# Editing a minibinder against a YbjN domain

The surface this binder covers is built from helices, with strands and loops along one side. It mixes methionine, leucine, valine and tyrosine with charged side chains, many of them acidic. It belongs to a YbjN domain-containing protein from Myxococcales, and we may be looking at just one domain.

The target sequence: MGQLFDALERYFEDDDWHSERRDETTLEFRVDYGEGREWGCLALAIEDAEQFLFYSVLLERAPEDRRAELGEFVIRANYGLQVGNFELDLDDGEVRFKTSIDVEGTSLDHQLWRNLVDLNLMMMGVYYDGLMAVIGGDKTAAEAIAAIESRETSDA

Our starting minibinder, 94 residues long: DPHRYRRFNSKIIRALFPLFAQLIAAYRELKKEKDEEAKEKVEMIESFLKEILSAFDLDDPDAMREVAEEIQEFLEEIGYPPFKFDFDDDDDDR

Every structure and binding effect here comes from computation, with nothing measured at the bench. Each step edits the best design so far, which we call the parent sequence, and is compared with it.

## Step 1: F17A

We begin in binder helix 1, where F17 rests against target Y33, M122, G125 and V126. Cutting it to alanine is predicted to impair binding. No reliable pose emerges, probably because a methyl group cannot cover the nonpolar patch under the ring.

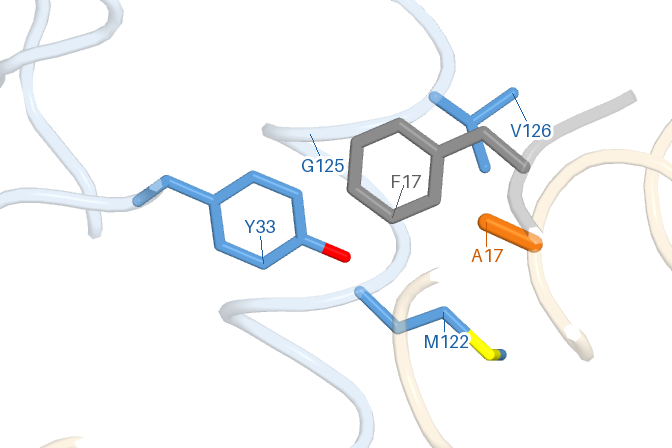
F17A beside target Y33, M122, G125 and V126, with the old side chain gray, the new one orange and target residues blue. In every panel, a dashed line is a polar contact in that particular model; the discussion ignores those that don't recur across predictions.

## Step 2: D1Y + A21D + E46K

Binder A21, in helix 1, lies against target I148 and E149, while terminal D1 and helix 2's E46 graze target H18 and Q82, respectively. With all three edited, computed binding goes down sharply. The binder's placement becomes uncertain. Aspartate beside E149 may be repelled, but we cannot single it out.

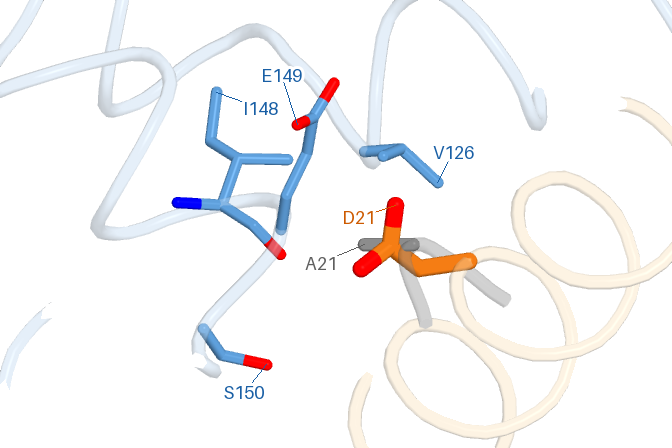
A21D near target V126, I148, E149 and S150.

## Step 3: R14D

Now we reverse the charge of R14 in helix 1, which forms a salt bridge with target E35 and sits near target R37. The edit is predicted to be tolerated, with no real gain, so we keep arginine. Aspartate faces acidic E35, while binder I24 and Y80 pick up target L81 and R151, perhaps compensating.

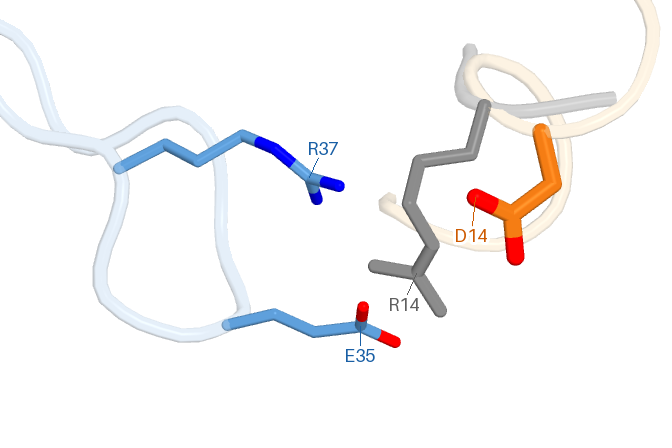
R14D with target E35 and R37.

## Step 4: Y27Q

Further along helix 1, Y27 brushes target G80 and Q82. Glutamine here is predicted to improve binding and enters the parent sequence. It touches the same residues just as lightly, so local contacts don't explain the gain. Elsewhere, binder R4 and Y5 gain hydrogen bonds to target R30 and E38.

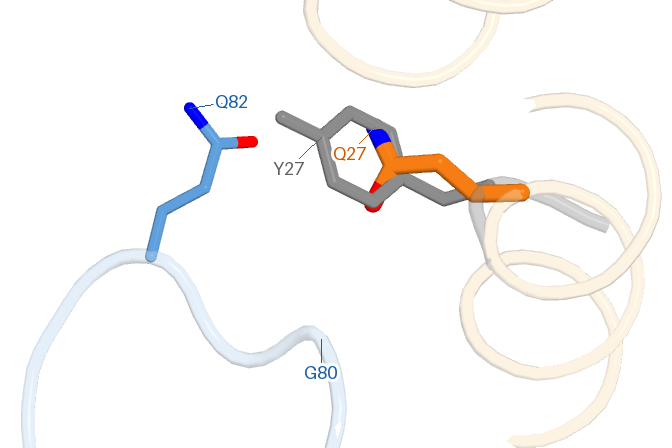
Y27Q with target G80 and Q82.

## Step 5: A25D

In the same helix, A25 sits against target E149. Making it aspartate is predicted to destabilize the complex severely. We get no dependable pose, plausibly because two negative charges would be pressed together.

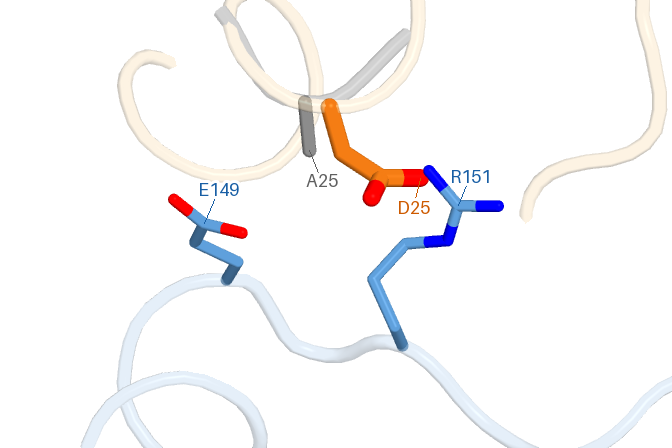
A25D laid onto the earlier design's pose, near target E149 and R151.

## Step 6: K31L

K31, also in helix 1, lightly contacts target G80 and Q82. The leucine variant is far inferior by the score and has no trustworthy placement. Such light contacts hardly explain that, though this spot may prefer a polar neighbor.

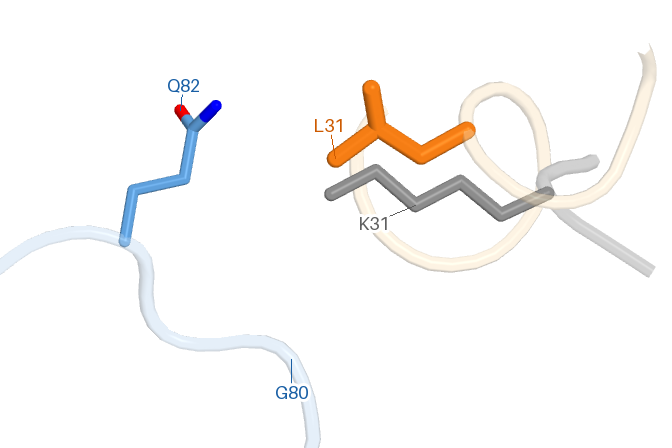
K31L with target G80 and Q82.

## Step 7: A21G

We return to binder A21 and remove the methyl group resting on target I148 and E149. This is predicted to be advantageous, and we carry it forward. Glycine only skims those residues and target V126, while binder I13 meets target Y33 and binder R28 hydrogen-bonds to the target's A77 backbone. Less bulk may let the helix settle better.

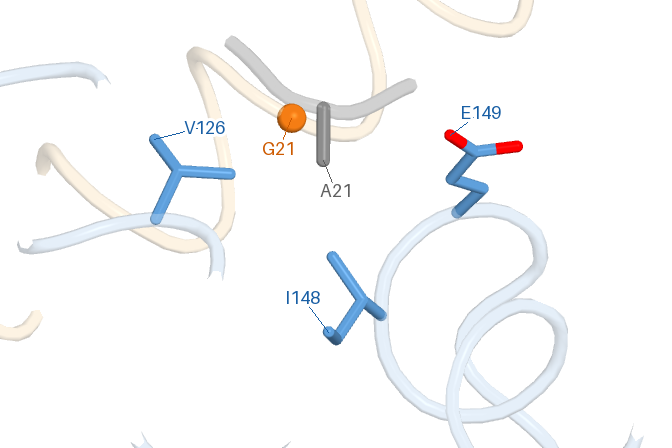
A21G near target V126, I148 and E149.

## Step 8: F56N

Over in helix 2, F56 covers target D118, L121 and M122. Asparagine is predicted to be highly damaging. It retains only a glancing contact with D118, and binder F20 loses target L119. A short polar amide seems a poor substitute for the ring's broad nonpolar face.

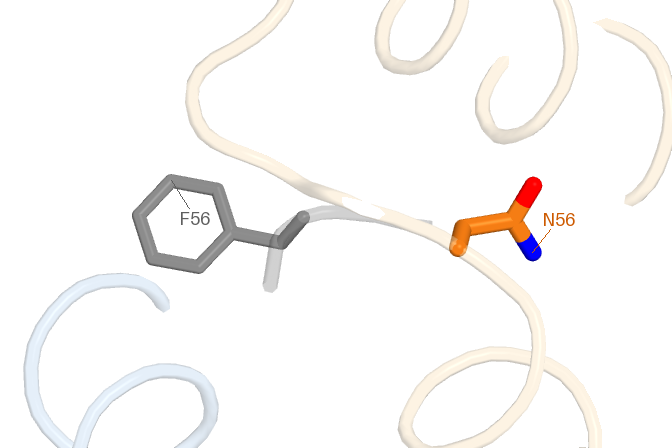
F56N, with the old binder laid onto the new pose.

## Step 9: Y5W

In the binder's opening loop, Y5 leans on target R30. When we enlarge it to tryptophan, computed binding goes down. The new ring reaches target R30, D32 and E38, but binder F20 loses target L119 and binder R28 loses its bond to target A77. Extra contact here may cost fit elsewhere.

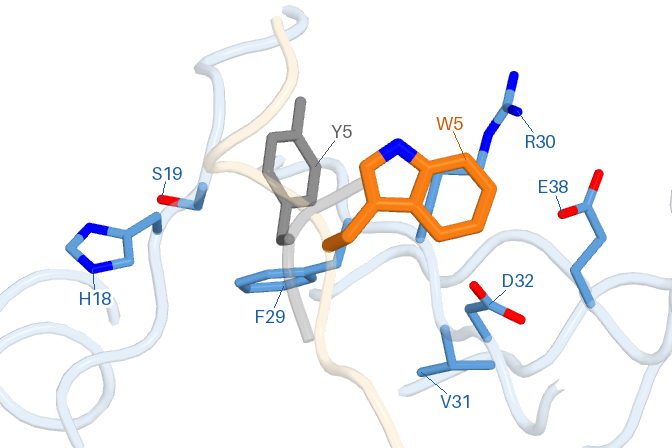
Y5W among target residues including R30, D32 and E38.

## Step 10: D1S + P2K + R6A

In that same loop, D1 and P2 have no lasting partners, while R6 lies on target W17 and makes backbone hydrogen bonds with target R30 and D32. Together, the edits are predicted to stabilize the complex, and all join the parent sequence.

S1 and K2 brush target D16, and A6 lets go. The pose shifts, bringing binder R14, F17 and P81 against target Y33, R37 and R151, respectively. Releasing the loop may permit better seating, though no single edit can take the credit.

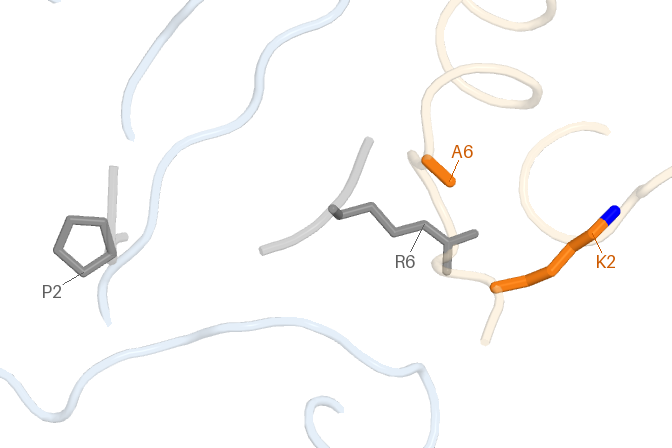
R6A and P2K, with the old binder laid onto the new pose.

## Step 11: I13Q

Back in helix 1, I13 meets the ring of target Y33. Glutamine is inferior by the score. It finds no steady partner and the binder adopts another pose, suggesting that nonpolar contact with Y33 helps position the helix.

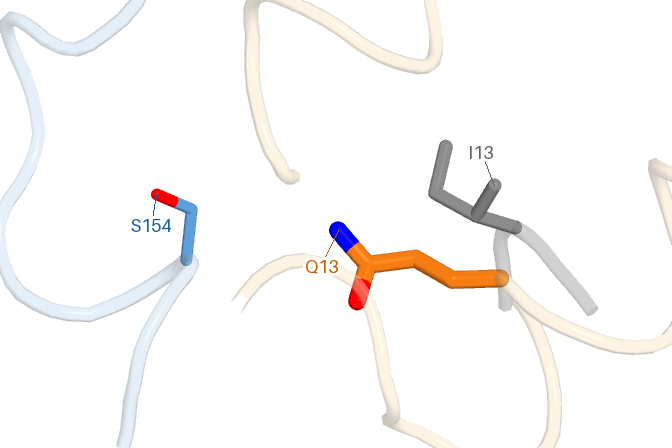
I13Q and target S154, with the old binder laid onto the new pose.

## Step 12: F20M

From helix 1, F20 spans target L119, M122, M123 and V126. Methionine is predicted to impair binding greatly. It keeps only M122 and V126, and the shifted pose takes binder S10 and I13 off target Y33. Apparently shape matters here as well as hydrophobicity.

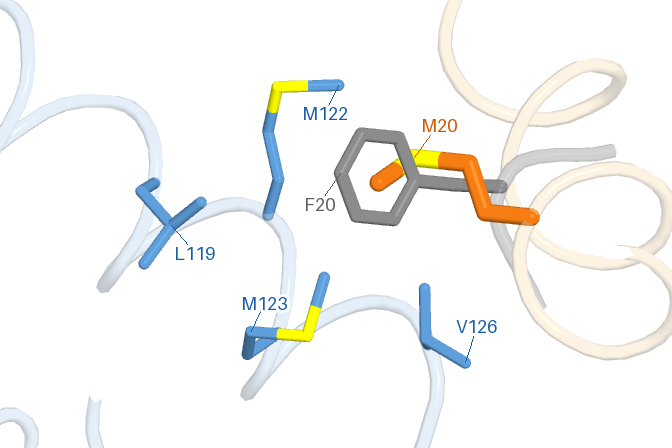
F20M with target L119, M122, M123 and V126.

## Step 13: F17M

We make the same swap at binder F17, now against target Y33, R37, M122 and G125. Computed binding goes down steeply. Methionine holds only M122, and the pose moves. As with alanine, the likely problem is losing a ring wide enough to bridge the target's strand and helix.

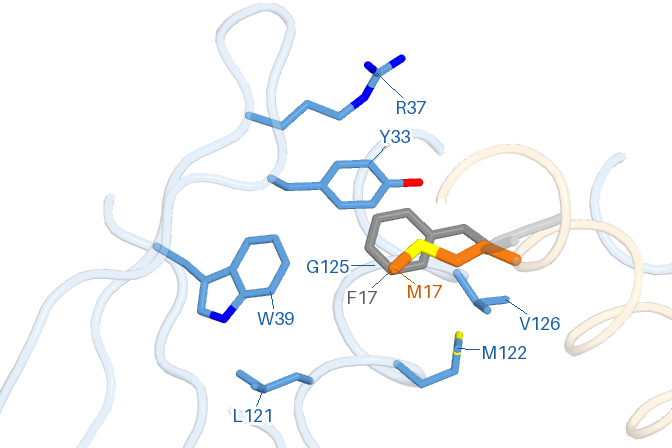
F17M among target residues including Y33, R37, M122 and G125.

## Step 14: K2R + R14M + Y80K

Binder R14 hydrogen-bonds to the target's Y33 backbone and lies along Y33, E35 and R37. In the binder's loops, K2 grazes target D16, and Y80 rests on target S150 and R151. The combination is predicted to be very damaging.

In a different pose, M14 has no steady partner, R2 skims target T153 and D155, and K80 forms a salt bridge with target D16. Lost contacts and the new charge pair may both contribute.

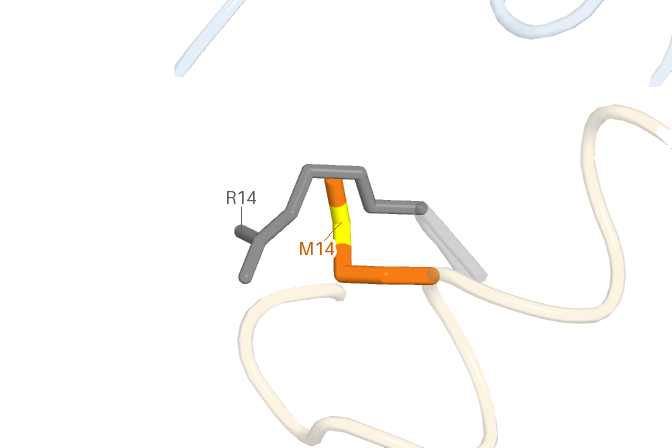
R14M, with the old binder laid onto the new pose.

## Step 15: F20Y

Here we add a hydroxyl to binder F20, over target L119, M122, M123 and V126. This is predicted to destabilize the complex substantially. Tyrosine keeps all but L119, and the pose shifts. The patch probably suits phenylalanine's outline and accommodates a polar tip poorly.

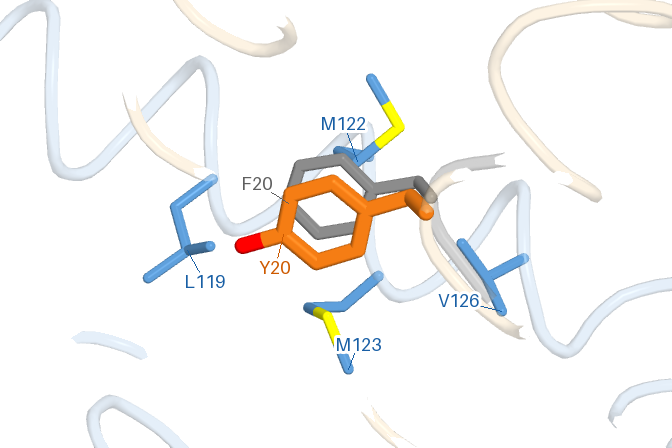
F20Y with target L119, M122, M123 and V126.

## Step 16: D57S

In helix 2, D57 forms a salt bridge with target R114, close to the target's acidic D118. Serine is far inferior by the score. The binder sits differently, with S57 grazing target I148, S150 and R151. We can infer that the salt bridge helps set its orientation.

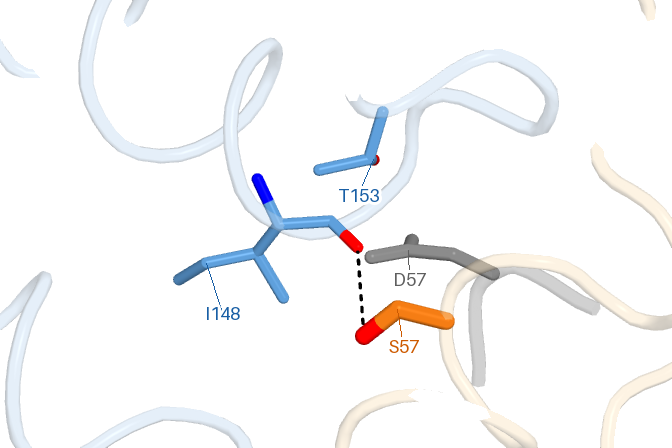
D57S and target I148 and T153, with the old binder laid onto the new pose.

## Step 17: R4E + I52M + L53K

Binder loop residue R4 touches target D15 and pairs with D118, near R114. In helix 2, I52 contacts target M122, and L53 covers target D118, L119 and M122. These edits are predicted to impair binding severely, leaving no convincing pose. Glutamate may repel D118 and lysine may bury a charge, but we cannot separate the effects.

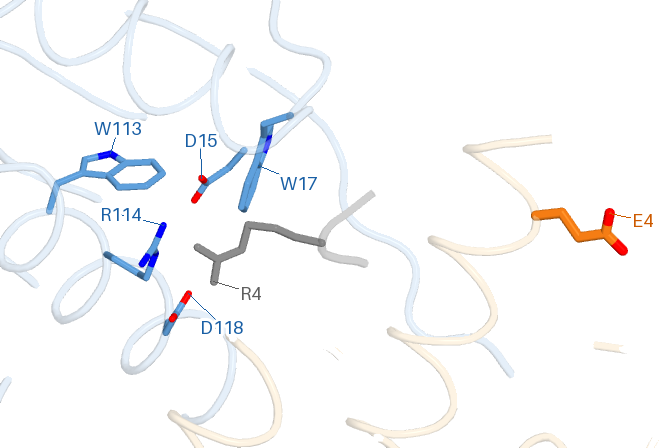
R4E laid onto the earlier design's pose, near target D15, R114 and D118.

## Step 18: F20E + Y80F + P81N

Binder F20 occupies the target's L119, M122, M123 and V126 patch, while loop residues Y80 and P81 meet target R151, with Y80 also on S150. With these edits, computed binding goes far down. The binder cannot be placed reliably. A charge on that nonpolar patch is a plausible cause, though the loop edits may contribute.

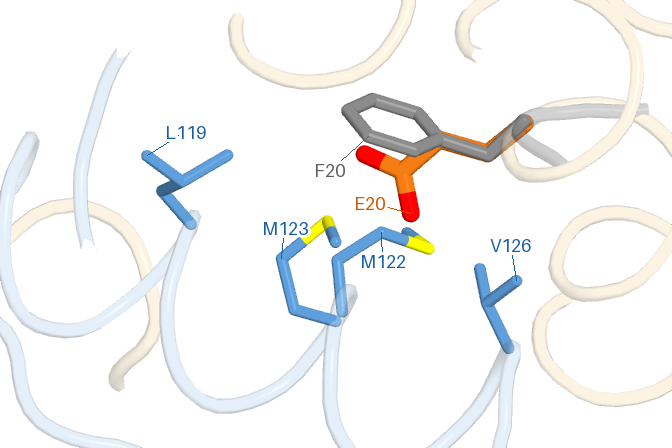
F20E laid onto the earlier design's pose, with target L119, M122, M123 and V126.

## What this target wants

Our best design carries D1S + P2K + R6A + A21G + Y27Q. It is far superior to the start by the score, and its interface is predicted with confidence.

Its sequence: SKHRYARFNSKIIRALFPLFGQLIAAQRELKKEKDEEAKEKVEMIESFLKEILSAFDLDDPDAMREVAEEIQEFLEEIGYPPFKFDFDDDDDDR

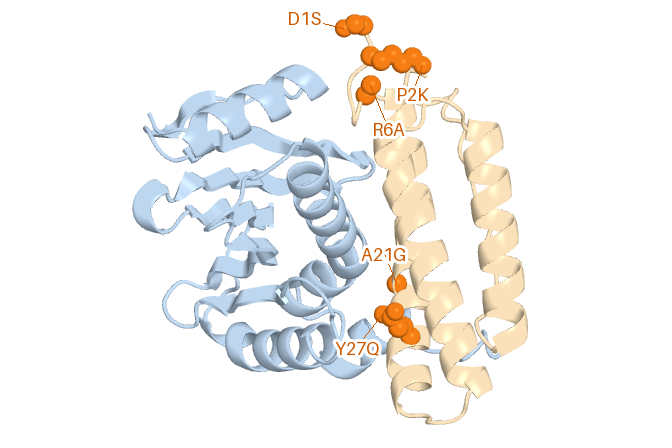
The whole final complex, with the target pale blue, the binder pale orange and side chains that differ from the start as orange spheres.

The predictions favor a nonpolar center, with phenylalanines at binder positions 17, 20 and 56 around target M122, and I13 on target Y33. Binder I52 and L53 extend that surface, though neither is tested alone. At the edges, they favor an acid at 57 facing target R114, glutamine at 27, and lysine at 31, which now hydrogen-bonds to target Q82. Binder R28, never edited, pairs with target E149.

The predictions also favor small, uncharged residues at 21 and 25, and an opening loop that need not grip the target's strand. They argue against acids beside target E149, tryptophan at binder position 5, and replacing the central phenylalanines, even with methionine at 17 or 20, or tyrosine at 20.